# A nanobody at the surface of a GNAT acetyltransferase

The site on this GNAT-family acetyltransferase from *Mesobacillus foraminis* poses a problem of mixed chemistry. Aromatic and aliphatic side chains lie beside exposed backbone and several glutamates, so a binder must cover nonpolar surface without stranding polar groups. All structures and binding effects described here come from computation, not experiment.

Target sequence: MVNLNWRPFTFKEMAFFESVVEDSPAWQTVELNGKALSNFIGEWQSIGEWRIWDIEGELAGITFHLETAPSNGKPWLGTMLVKNSMREKGAAHSMIHSLSQELKDKGSSVLFTGIPIAQNTWAEFLSRCGFEQFKTETSEEGTYLILIRPL

Starting nanobody: QVQLQESGGGSVQAGGSLKLSCAASGRTFSTYSMGWFRQAPGQDREFVATISSDGITNYADSVKGRFTISRDNAKNTGYLQMNSLKPEDTAVYYCAAIGKFYLLGSSSALYWGQGTQVTVSS

Predicted complex (target, then binder):
């Protein structure tokens, strides 16, 4: 049995967020692109929810989600970062399950997310977490696979 | 790059109405969701309303039935009609252009206006 807890992220935990970003160089390069992490967090904090997670009392990861995404009015999983030491222990799967159950309990029927089309490992992982391919979207920034998780 | 300029703020008595405008430039507004957010002194910026590129709207519970968000993509302009205003609606109102947030590889698609003051007197 995994003892999983979460709380709203606050800037008191900034050192942990920084350490997880250091563990996630692909995310840092693409999402921050030279922007200060604190500014990025603050800008999106007006739009959605940043959460800090622990497993068995040890800090494990950071998520960002929207309960009502502006694009379609549905819940949307945006960011999920897991500390290196907590990878391969089911942390990401547990966090998705916990969030999904919360959204279901609030009356939502679906959870959206998206990844770059070439990210096969992420697509396979999300499929194991109950996501299904929904559509592709193409823009000047690239081609993305949109997935849904029935709740 | 999107640049946003709010207008239409001002002072009004409780029960009154105001209409805010948000003019977008630099990129077509039609590909983004548009939002209104507000910030009272000493408080965090809070969600008011959003409208998607194809017209799907969402409202904070505190403004439902009183505020109406709309957009005119041909003019690259969004609007917030505020009716039955209350003193608690007093804040700086910010327009936002909002793209999607993908799990990995999302674009930097969040832009803010400079804000317009709305003051509702009792």

Residues are numbered sequentially along each chain, not by an antibody scheme. Every change is in the binder, and each mutant is compared with its parent, the best design up to that point.

## The acidic edge and the aromatic pocket

The first mutant is R27G+T50I. In CDR1, R27 forms salt bridges with target E140 and E141, while T50 in CDR2 rests on target P70. The pair is predicted to destabilize the complex severely. I50 still meets P70, but G27 only grazes E140. Loss of the charge pairing is a plausible cause, though the two effects cannot be separated.

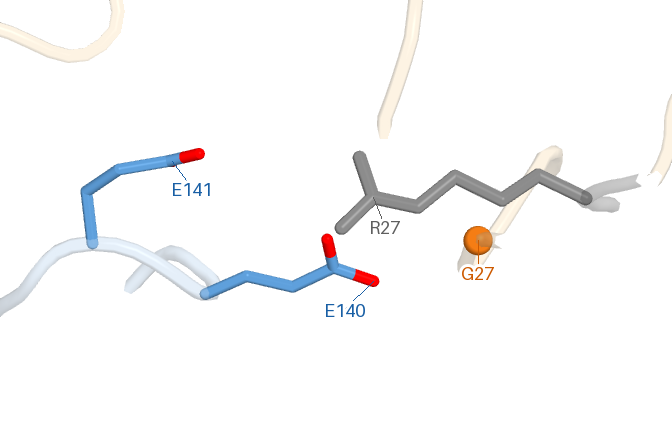
R27G beside target E140 and E141, with the old side chain gray, the new one orange and target residues blue. Throughout, dashed lines are the polar contacts of just the one model drawn; the text counts only contacts that most of the models share.

F101P alters a CDR3 residue that lies against target F40, W44, F64, G78 and T79. It is expected to enhance affinity and becomes the parent. P101 keeps W44 and F64 and adds target L66 and W76, while binder S107 and W112 gain hydrogen bonds to the target backbone. Proline restricts the backbone, so it may hold the loop in a suitable shape while still offering a nonpolar ring.

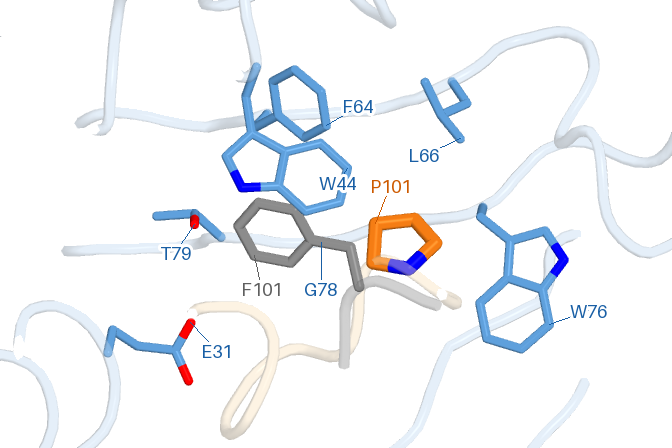
F101P among target W44, F64, L66, W76, G78 and T79.

## The proline-bearing loop and the tip of CDR3

In S33H+I56E, the CDR1 serine touches target P70 and hydrogen-bonds to the backbone of S71, which the CDR2 isoleucine only brushes. This mutant is expected to hurt binding badly. H33 contacts S71 without the hydrogen bond, and E56 finds no lasting partner. Histidine may be too bulky here, although the added negative charge could also contribute.

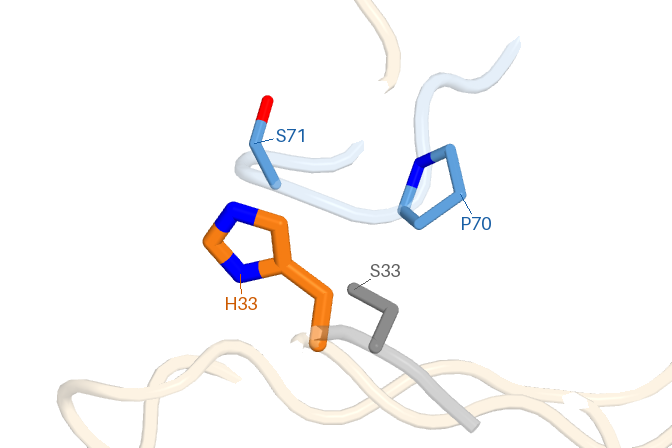
S33H next to target P70 and S71.

Y32W+L104W replaces a CDR1 tyrosine hydrogen-bonded to target E141 and a CDR3 leucine lying on target W27, P116 and Q119. The combination is predicted to be neutral, and the parent stays. W32 touches E141 without the bond, while W104 spreads across target A26, W27, V30 and W122. Either both sites are tolerant or a gain offsets a loss.

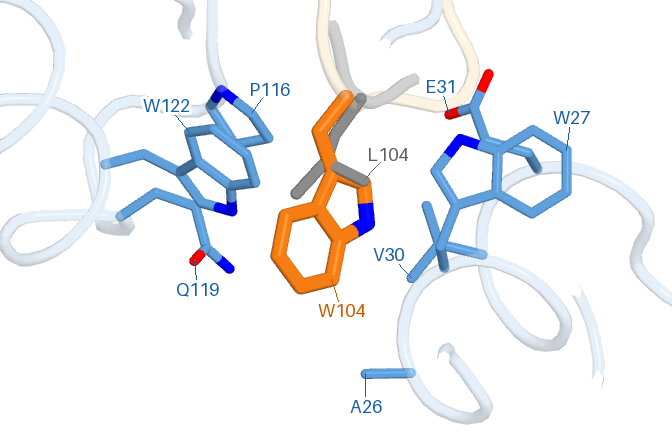
L104W with target A26, W27, V30, P116, Q119 and W122.

S33K changes only the serine that sits on target P70 and bonds to the S71 backbone. Binding is predicted to be greatly impaired. Lysine retains P70 but loses the bond, and binder T50 and S52 part from the same target loop. Together with the histidine mutant, this suggests that position 33 needs a small hydrogen-bonding group that lets its neighbours approach.

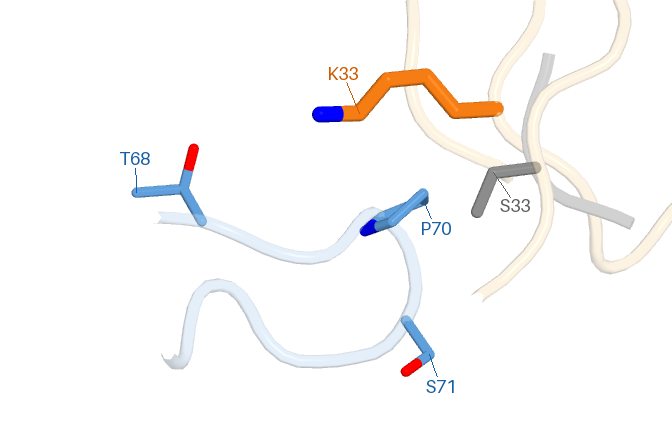
S33K near target T68, P70 and S71.

## The helical face

L110G removes a side chain that covers target E43, W44 and I47 from the end of CDR3. The change is predicted to be deleterious. Glycine scarcely reaches E43, and the framework loosens too, as binder R45 leaves target S46 and W112 loses its bond to the E43 backbone. The leucine probably supplies a nonpolar contact that supports those around it.

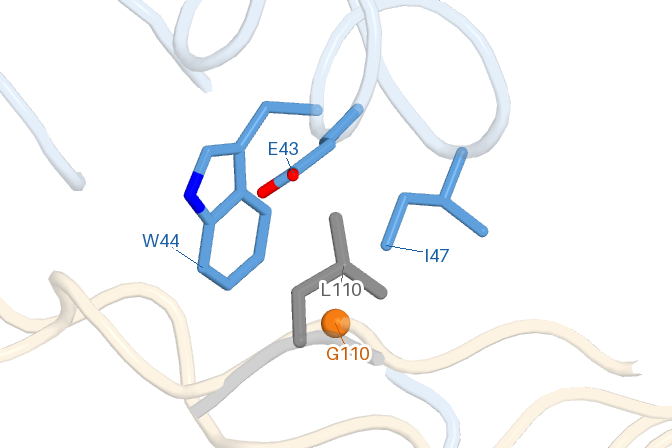
L110G facing target E43, W44 and I47.

L110K puts a charge in place of the same leucine, over target E43, W44 and I47. Affinity is expected to fall sharply. The lysine cannot be placed reliably, so its contacts are unknown. Despite the nearby glutamate, this patch seems to favor a hydrophobic partner.

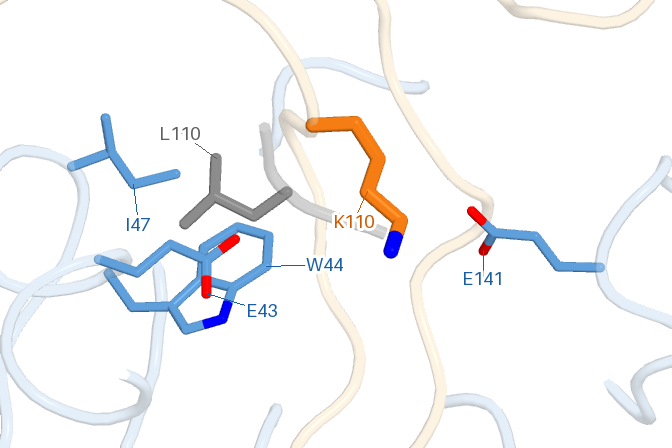
L110K with target E43, W44, I47 and E141.

## The outer loops and the start of CDR3

N58S shortens a CDR2 residue that makes only glancing contact with target T68. It is predicted to leave binding essentially unchanged and is not kept. Serine has no steady partner, consistent with a peripheral position that contributes little.

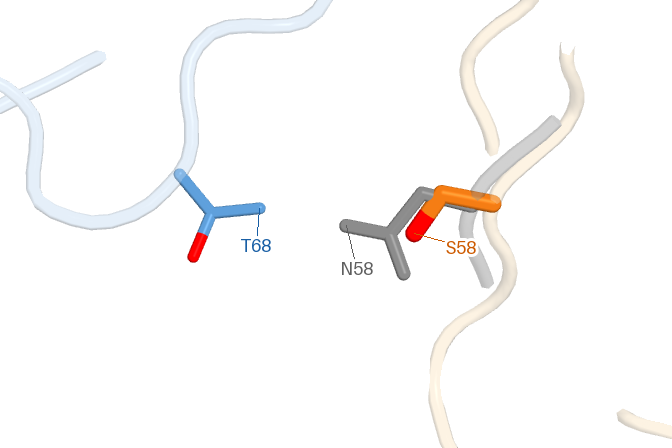
N58S beside target T68.

R27K+G99S exchanges an arginine now paired with target E140 and a CDR3 glycine that skims target W44. A large destabilization is predicted. K27 still makes a salt bridge, this time with target E141, and S99 remains marginal to W44, so the local contacts explain little. Binder S33 does lose its hydrogen bond. Position 99 may need glycine's backbone freedom, or lysine may be a poor substitute for arginine.

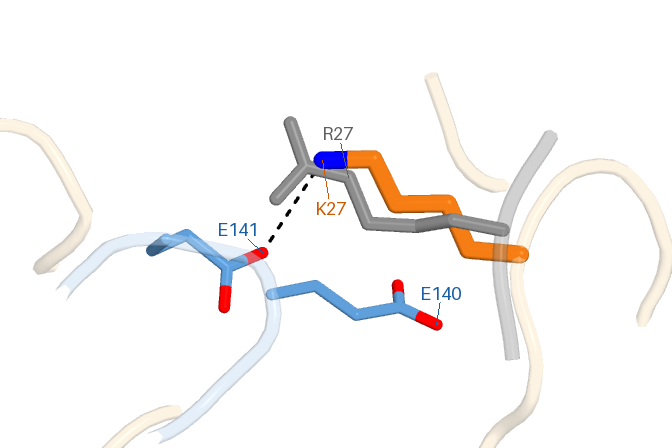
R27K near target E140 and E141.

I98T+Y102V shrinks two CDR3 residues. I98 bridges target I47 and P70, and Y102 lies against target W76, G114, Y144 and I146. The mutant is predicted to be strongly deleterious. The nanobody shifts on the target, leaving T98 at S71 and V102 against W44 and W76. The larger side chains likely help fix its orientation, though their separate shares are unknown.

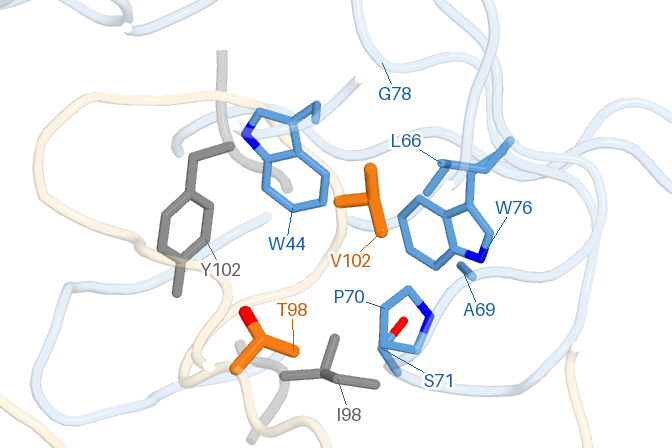
Y102V and I98T with target W44, P70, S71 and W76, the old binder laid onto the new pose.

## The flanks of CDR3

G99R+A109P changes two residues at target W44, which the glycine touches faintly and the alanine more fully. It is expected to reduce affinity greatly. P109 stays on W44, R99 only brushes target W44, S139 and E141, and binder S106 loses its bonds to target E31. Distortion of the loop is a reasonable inference. Both mutants that replace G99 fare badly, but neither isolates it.

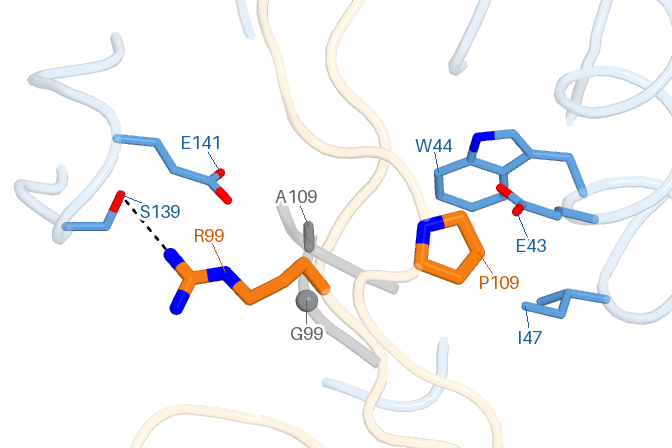
A109P and G99R near target W44, S139 and E141, the old binder laid onto the new pose.

In S107R+L110H, the serine hydrogen-bonds with the backbone of target V30 and E31, and the leucine covers target E43, W44 and I47. The pair is predicted to impair binding. R107 gives up those bonds and lies by target E141, while H110 loses I47. The latter fits a preference for leucine at 110, although either change could be responsible.

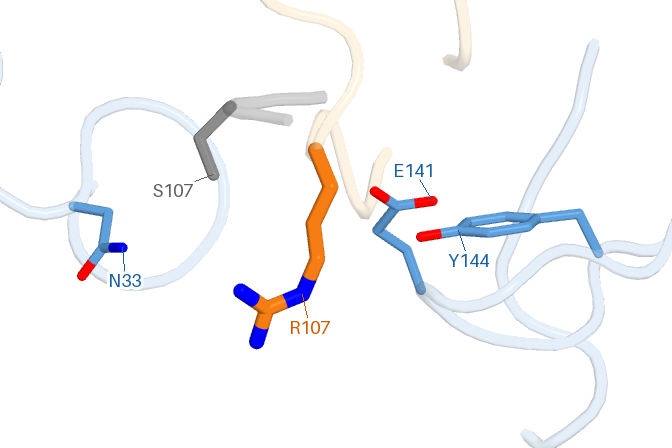
S107R with target N33, E141 and Y144, the old binder laid onto the new pose.

I56L+S106R replaces an isoleucine at the fringe of target S71 and a serine that bonds to target E31 through both backbone and side chain. This mutant is predicted to stabilize the complex and is carried forward. L56 reaches target N72, R106 keeps the backbone bond, and binder L103 regains target T79 and L126. A positive charge may suit this acidic site, but R106 shows no salt bridge, and neither change can claim the gain alone.

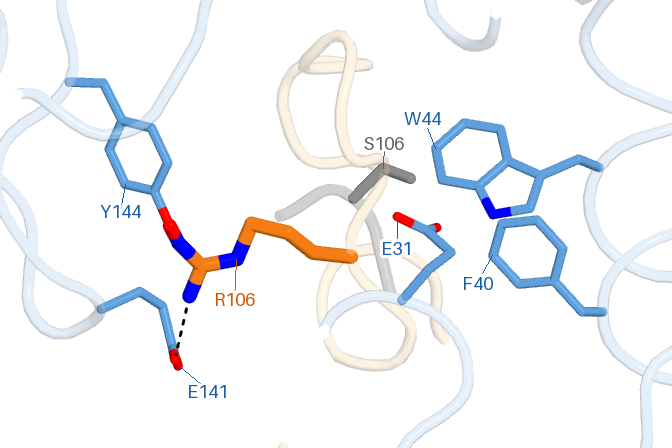
S106R among target E31, F40, W44, E141 and Y144.

A109M lengthens a residue that now has little contact with target W44. It is expected to help, and the mutant becomes the parent. Methionine extends to target E141 and Y144, while binder R106 gains target F64 and S107 recovers a backbone bond to target E31. The flexible, nonpolar chain probably fills space that alanine leaves open.

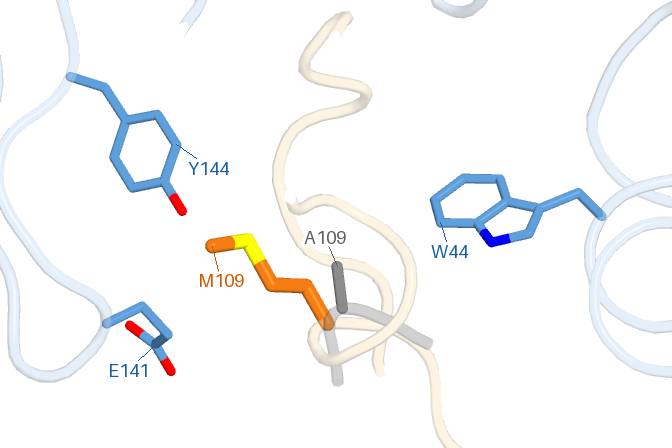
A109M with target W44, E141 and Y144.

## The hydrophobic pocket and its rim

L103M alters the CDR3 residue nestled among target L77, G78, T79, I115, W122 and L126, with a backbone hydrogen bond to G114. The predicted effect is neutral, so leucine stays. Methionine loses T79 and I115 but keeps the other contacts and the bond. The pocket appears to accept either of these similarly sized hydrophobic chains.

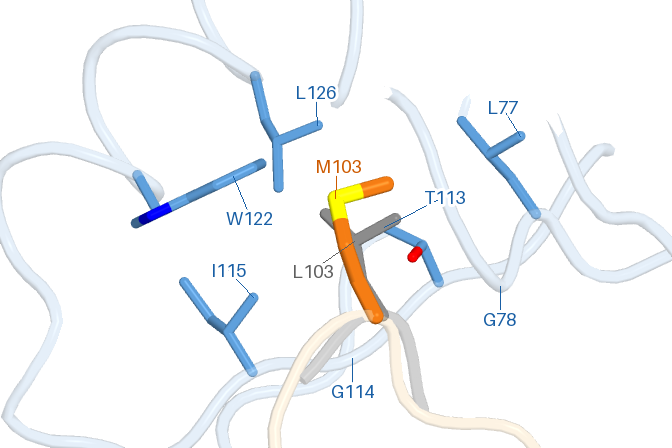
L103M among target L77, G78, G114, I115, W122 and L126.

S107F replaces a serine that now hydrogen-bonds with target E31 and K35 and touches F40. The complex is predicted to be destabilized. Phenylalanine leans on target E31 and N33 without those bonds, and binder R106 loses target F64. As with arginine at this position, a large side chain seems unable to sustain the serine's compact polar network.

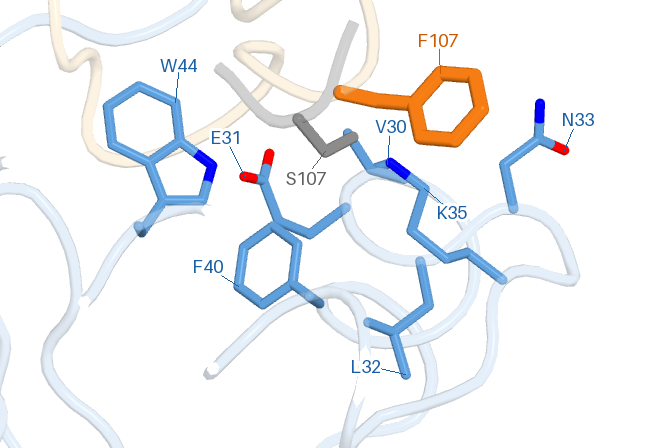
S107F near target E31, N33, K35 and F40.

L104G strips away a side chain resting on target W27, V30, P116, Q119 and W122. It is predicted to be neutral and is not adopted. The packing disappears, but G104 makes a backbone bond to target E31, and binder R106 forms a salt bridge with the same glutamate. These polar gains may compensate. Since tryptophan also appears in a neutral mutant, position 104 seems less demanding than its contacts suggest.

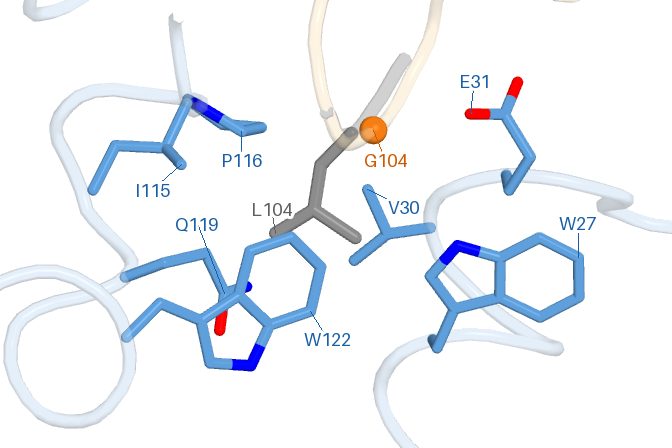
L104G with target W27, V30, E31, P116, Q119 and W122.

## The assembled interface

The best design carries I56L+F101P+S106R+A109M. It is predicted to bind far better than the starting nanobody, and its interface is modelled with confidence.

Final nanobody: QVQLQESGGGSVQAGGSLKLSCAASGRTFSTYSMGWFRQAPGQDREFVATISSDGLTNYADSVKGRFTISRDNAKNTGYLQMNSLKPEDTAVYYCAAIGKPYLLGRSSMLYWGQGTQVTVSS

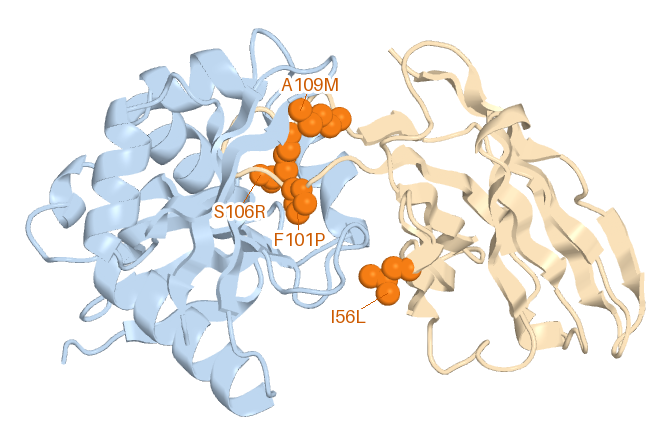
The final complex, with the target pale blue, the binder pale orange and the side chains that differ from the start as orange spheres.

## What this target asks of a binder

The predictions favor an interface carried mainly by CDR3. They prefer proline to phenylalanine at 101, leucine or methionine in the pocket at 103, methionine reaching target Y144 from 109, and leucine against the target helix at 110. Small hydroxyl-bearing residues suit 33 and 107, where serine bonds to the target backbone.

Paired changes give weaker support for L56 with R106, and for retaining R27 at the acidic edge, G99 within the loop, and the substantial side chains of I98 and Y102. Positions 58 and 104 look tolerant. The predictions argue against bulk at 33 or 107, a charged or missing side chain at 110, and shrinking 98 and 102 together.